A binder to this site on a putative nucleotidyltransferase from Bacillaceae faces a problem of mixed chemistry. Aliphatic and aromatic side chains lie among charged and polar groups on neighbouring strands and helices, so covering the former risks stripping water from the latter without offering them a partner.

The target has the sequence: MSEDTVIQQIISLLESCQGVNEAYLFGSRSNGTAGEHSDYDIAIKTNGISDKEFNLLAVQVQEDINTLHKIDFIHLNTLNNPVLLGNIINKGTLLYKKFA

The starting binder is a 119-residue nanobody: DVQLVESGGGLVQAGGSLRLSCAASGFGFDVLAMYWGRQAPGKGREWVSGINGGSGSTAYASSVKGRFTISRDNAKNTLYLQMNNLKPEDTALYYCARLELGGTLYDYWGQGTQVTVSS

Predicted complex (target, then binder):
Amino acid sequence: MSEDTVIQQIISLLESCQGVNEAYLFGSRSNGTAGEHSDYDIAIKTNGISDKEFNLLAVQVQEDINTLHKIDFIHLNTLNNPVLLGNIINKGTLLYKKFA
Amino acid sequence: DVQLVESGGGLVQAGGSLRLSCAASGFGFDVLAMYWGRQAPGKGREWVSGINGGSGSTAYASSVKGRFTISRDNAKNTLYLQMNNLKPEDTALYYCARLELGGTLYDYWGQGTQVTVSS
Repeated sequence: MSEDTVIQQIISLLESCQGVNEAYLFGSRSNGTAGEHSDYDIAIKTNGISDKEFNLLAVQVQEDINTLHKIDFIHLNTLNNPVLLGNIINKGTLLYKKFA
Repeated sequence: DVQLVESGGGLVQAGGSLRLSCAASGFGFDVLAMYWGRQAPGKGREWVSGINGGSGSTAYASSVKGRFTISRDNAKNTLYLQMNNLKPEDTALYYCARLELGGTLYDYWGQGTQVTVSS
């Protein structure tokens, strides 16, 4: 199963989710250092979604995508790591953006 | 000053192709993520495709995947959108945008170029 197919499934699912404003691919698959078995690192910015609701969304997305790869989700709204935040926003790949 | 100027729009029959260009100036084009968005008549803005500044990794809205290709030419400070197999629902004002540093709400975007796809 190709990286492109997994990423497009993620985008398709997030397009249907209420309260998801932005999504970024980061880490090895965004900077080109990934191997075939590397995890998918996905950061999501939300509006009106609690951490609990975010965790439920993350579980649902992982279960709905047809892949054996682990998908690691980060809730940007509550991220307490400025270096990681900067790397995600400035060096990641924007996968989805909802406009108000 | 940041400037983004889109061109290449026009009227095309369904199944046709167009290539949009976005000339950029006033910022470090090669290090920033950029994207194309569109706004159809009477609808909100829709994200279409993005490309990061580093590796050139790309992503596409599901409605355009397999038909549209985003690219950039850092030597010319130009972002492109190749649109193939156009459909009437692709009719919209297309604009390019730079993602604002720090992930704020205020992306910088151009005036747009109109694409009209007739059936």

Numbering runs sequentially along each chain and follows no antibody scheme. All structures and binding effects described here are computed, not measured. Each variant is made from, and compared with, the best design so far, called the template.

G50L adds a side chain to a CDR2 glycine that only grazes target L94. The variant is predicted to underperform the template. It has no reliable bound pose, and a plausible inference is that leucine does not fit the space.

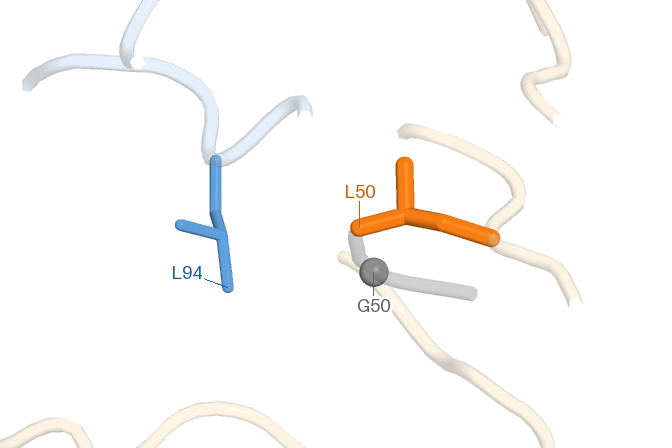
G50L beside target L94, with the old residue in gray, the new one in orange and the target in blue. Only one of the repeated predictions is pictured each time, with dashes for its possible hydrogen bonds; a bond that most other predictions lack is treated as absent in the text.

A59G removes the CDR2 methyl group that rests against target L95. The computed change in binding is a decrease. No dependable complex emerges, perhaps because a small hydrophobic contact is lost and the backbone becomes more flexible.

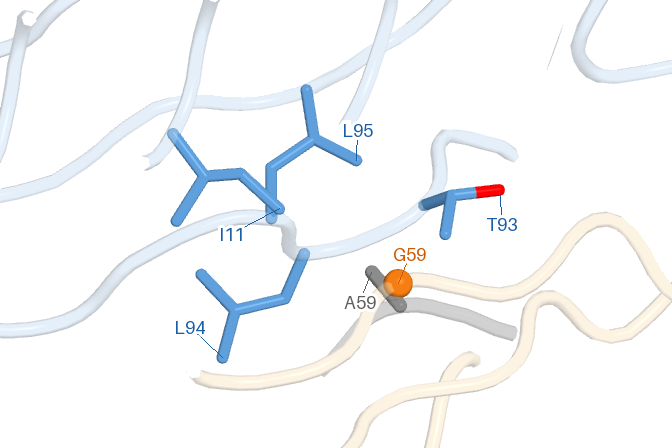
A59G with target I11, T93, L94 and L95.

N52L replaces a CDR2 asparagine that hydrogen-bonds to target S30, including its backbone, and to T93, against which it also packs. The variant's predicted affinity decreases sharply. Its placement is uncertain, probably because leucine, although similar in size, cannot supply the amide's hydrogen bonds.

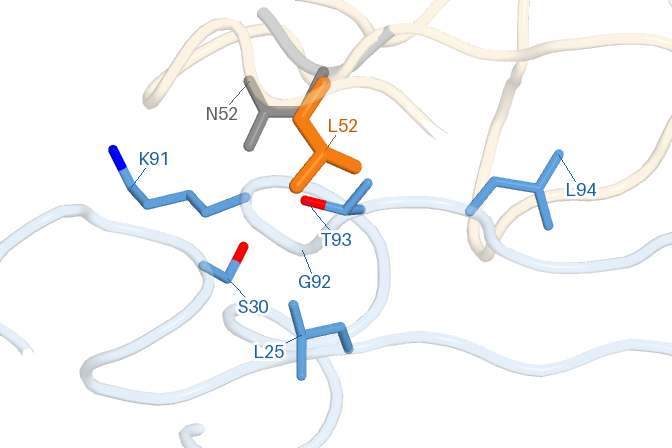
N52L laid onto the template's pose, near target S30, G92 and T93.

L99D puts a carboxylate in CDR3, where leucine lightly brushes target Y24 and I89. When aspartate enters the binder here, modelled affinity falls steeply. No convincing pose remains, possibly because desolvating a charge beside these largely nonpolar residues is costly.

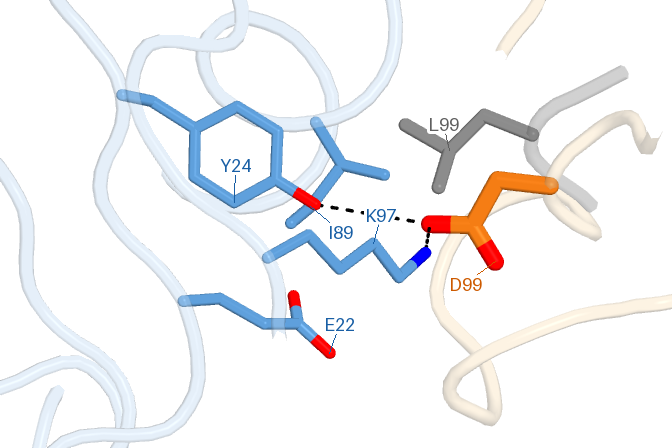
L99D with target E22, Y24, I89 and K97.

N52Q lengthens by one methylene the side chain bonded to target S30 and T93. Predicted engagement of the target wanes greatly. The variant cannot be placed with confidence. Since the amide is retained, its exact reach seems to matter.

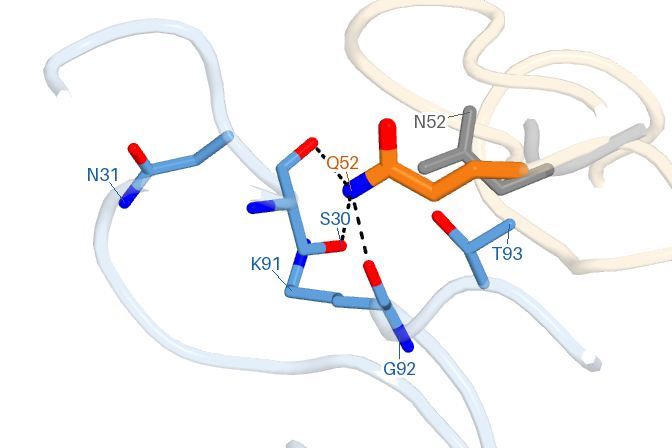
N52Q with target S30, N31 and T93.

D107W replaces the CDR3 aspartate that forms a salt bridge with target K97. Checked in silico, it looks like a major downgrade. The binding mode is unresolved, and both the lost charge pair and the indole's bulk may contribute.

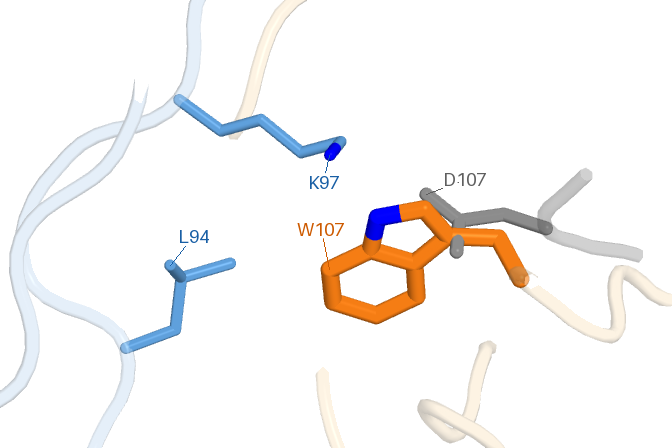
D107W with target L94 and K97.

N52F exchanges the amide bonded to target S30 and T93 for an aromatic ring. Its predicted standing is far below the template's. No trustworthy pose results, consistent with a position that needs a short hydrogen-bonding side chain.

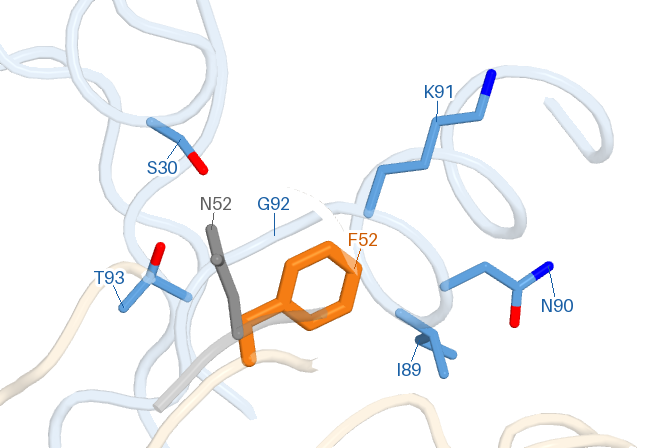
N52F with target S30, K91 and T93.

V31D introduces an acid in CDR1, where valine makes only glancing contact with target N90. The computed change in binding is an increase, and this variant becomes the template. Aspartate skims target N90 and K91. Attraction to the lysine may help, although such faint contacts do not establish the cause.

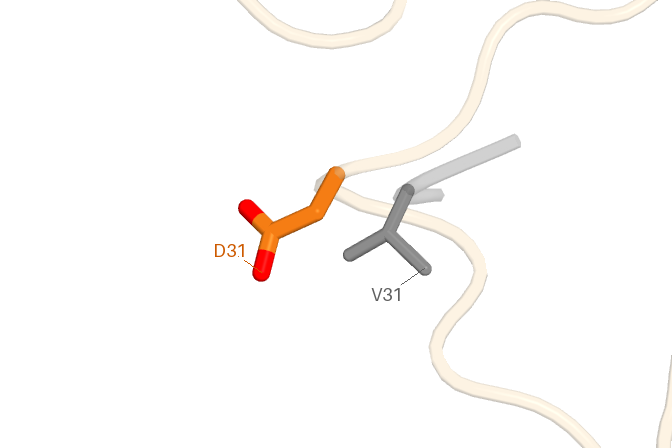
V31D, with no target residue close enough to be drawn.

L101F enlarges a CDR3 leucine that scarcely reaches target N90. The variant's predicted affinity is roughly maintained, and the template stays. The ring lies against target L85 and I89, so additional hydrophobic contact need not bring a net gain.

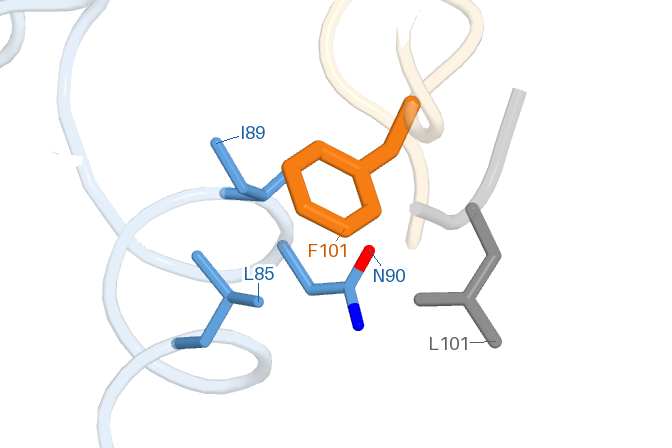
L101F with target L85, I89 and N90.

L101M makes the same side chain, at the edge of target N90, more flexible. With methionine in the binder, modelled affinity holds about level, and leucine is again kept. Methionine just brushes target I89 and N90, suggesting a position tolerant of different hydrophobic shapes.

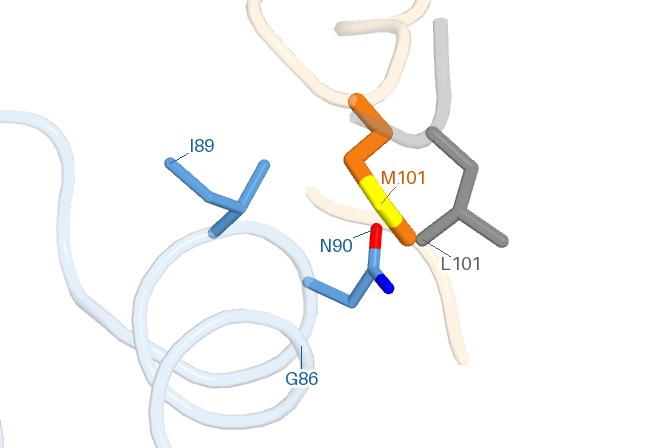
L101M with target G86, I89 and N90.

A59Y places a phenolic ring where alanine meets target L95. Predicted engagement weakens severely. There is no credible pose. Taken with the glycine variant, this suggests a space that rewards a methyl group but cannot hold a ring.

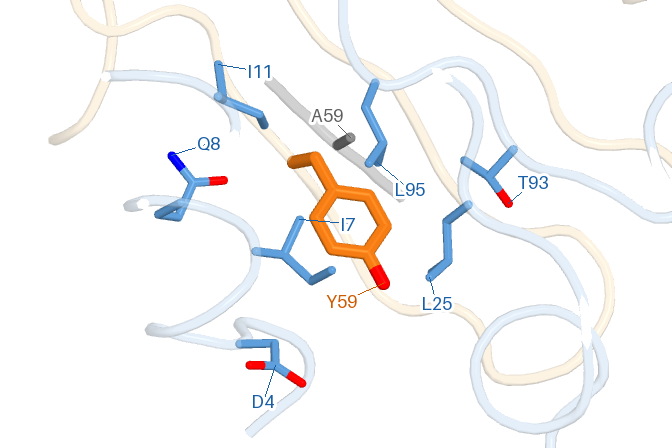
A59Y with target Q8, I11, T93 and L95.

L99T shortens the leucine that, in the current template, packs against target Y24 and I89. In silico it looks like a large upgrade, and it joins V31D in the template. Threonine keeps the I89 contact and binder L105 now reaches that residue too, while binder N52 loses its hydrogen bond to target T93. A smaller side chain may let CDR3 settle more closely, provided it lacks aspartate's charge.

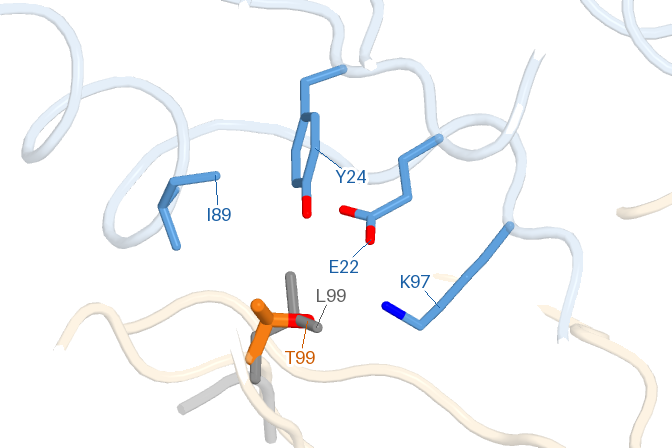
L99T with target E22, Y24, I89 and K97.

Y35T removes a CDR1 ring that lies against target L94, K97 and F99. The variant is predicted to underperform the template by a wide margin. It finds no dependable pose, presumably because threonine is too short to cover this surface.

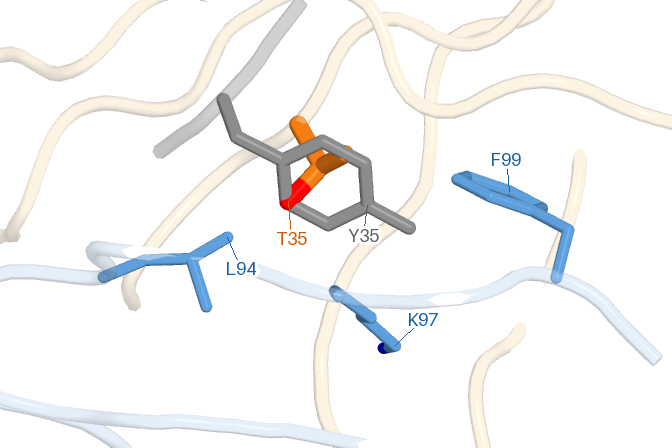
Y35T with target L94, K97 and F99.

D107Y exchanges the acid paired with target K97 for a neutral phenol. The computed change in binding is a large decrease. Tyrosine hydrogen-bonds to target E22 and K97 and contacts F99, but the pose shifts. Among other changes, binder D31 gains a salt bridge to target K91, while binder L32 loses its packing against target N90 and binder Y35 against target F99. The new contacts apparently cannot replace the original charge pair and fit.

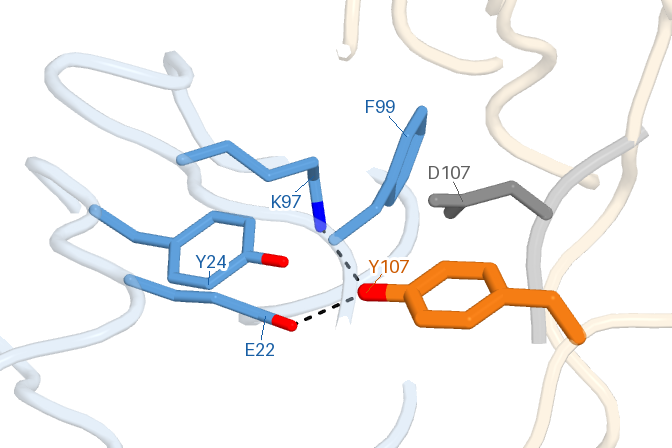
D107Y with target E22, Y24, K97 and F99.

D107S puts a small hydroxyl side chain in place of that same partner of target K97. The variant's predicted affinity decreases greatly. Serine makes no lasting target contact; binder T99 gains a hydrogen bond to the backbone of target I89, which binder L105 no longer packs against. With no added bulk, the missing charge is the likeliest cause.

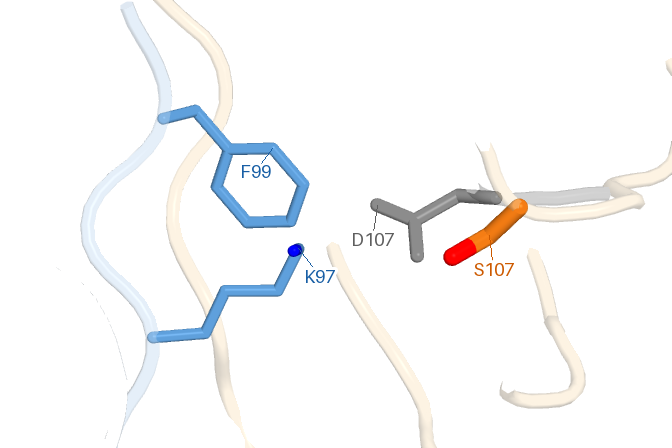
D107S with target K97 and F99.

D107H substitutes an imidazole for the carboxylate facing target K97. When histidine occupies this position, modelled affinity falls. It hydrogen-bonds to target E22 and K97 and packs against the lysine, which loses its contact with binder Y35. The histidine's contacts may compensate only partly for the salt bridge.

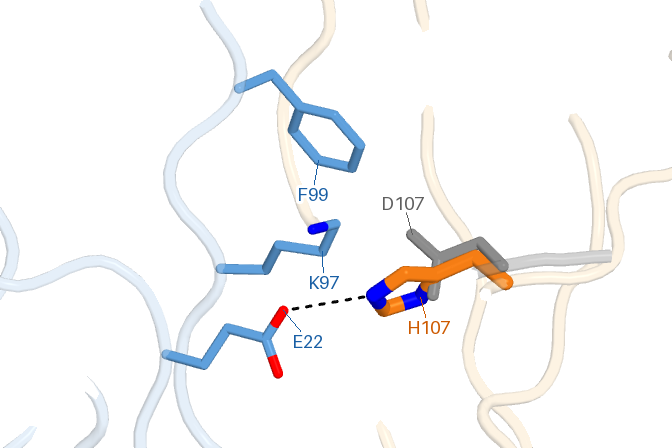
D107H with target E22, K97 and F99.

S55R replaces a CDR2 serine that hydrogen-bonds to the backbone of target S30 and touches N31. Predicted engagement persists essentially unchanged, and the substitution is not carried forward. Arginine lies along target N31 and G32, perhaps offsetting the lost hydrogen bond.

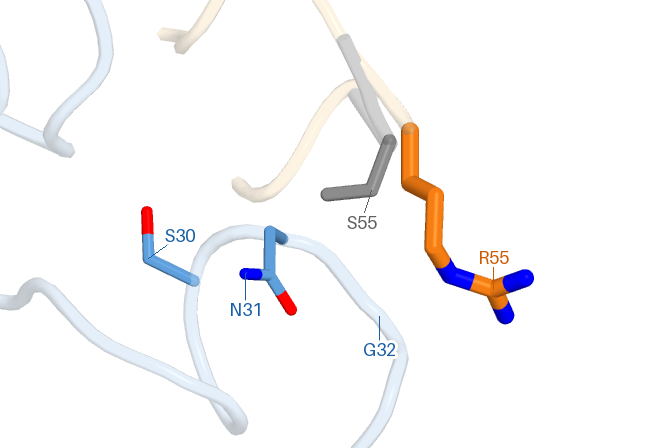
S55R with target S30, N31 and G32.

G53W adds an indole at a CDR2 glycine with no persistent target contact. Checked in silico, it looks like an upgrade, and it is retained. Tryptophan packs against target K91, binder D31 forms a salt bridge with that lysine, and binder W47 reaches target I11, although binder N52 and S55 each lose a hydrogen bond to target S30. The ring may cover the lysine's aliphatic stem and steady its charged tip near the aspartate.

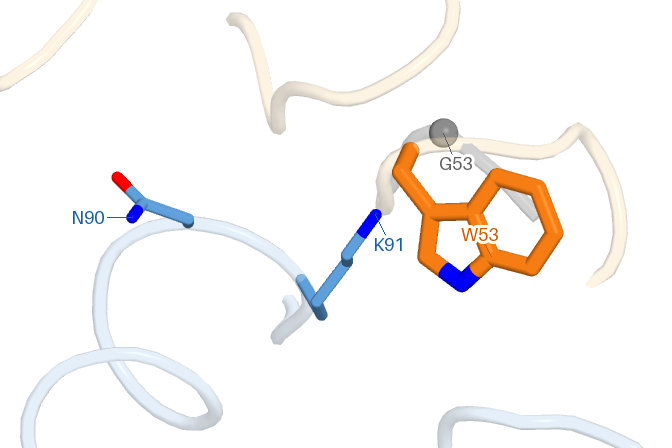
G53W with target N90 and K91.

The best design overall is V31D+G53W+L99T, which has a confidently modelled interface and is predicted to bind far better than the start.

Its sequence is: DVQLVESGGGLVQAGGSLRLSCAASGFGFDDLAMYWGRQAPGKGREWVSGINWGSGSTAYASSVKGRFTISRDNAKNTLYLQMNNLKPEDTALYYCARTELGGTLYDYWGQGTQVTVSS

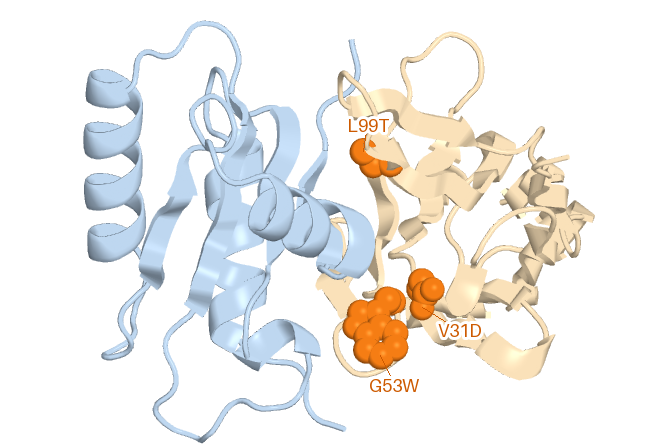
The final complex, with the target pale blue, the binder pale orange and the side chains of V31D+G53W+L99T as orange spheres.

The predictions favor a binder that covers the target's strands with aromatic residues and pairs two of its lysines with acids. Binder Y35 and framework W47 together cover target L94 through K97 and F99, while binder D107 pairs with target K97, and binder D31 and W53 engage target K91. Binder N52 offers a short amide to the backbone of target S30, and of the residues tried at binder position 99, small, neutral threonine does best beside target I89. Hydrogen bonds from binder A33 to target N90 and from binder S62 to target E15 extend the interface, though these positions, like W47, are not varied.

Binder positions 55 and 101 tolerate the substitutions tried without predicted benefit. The models argue against bulk at binder G50 or A59, removing the methyl of A59 or the ring of Y35, placing an acid at position 99, and replacing N52 or D107.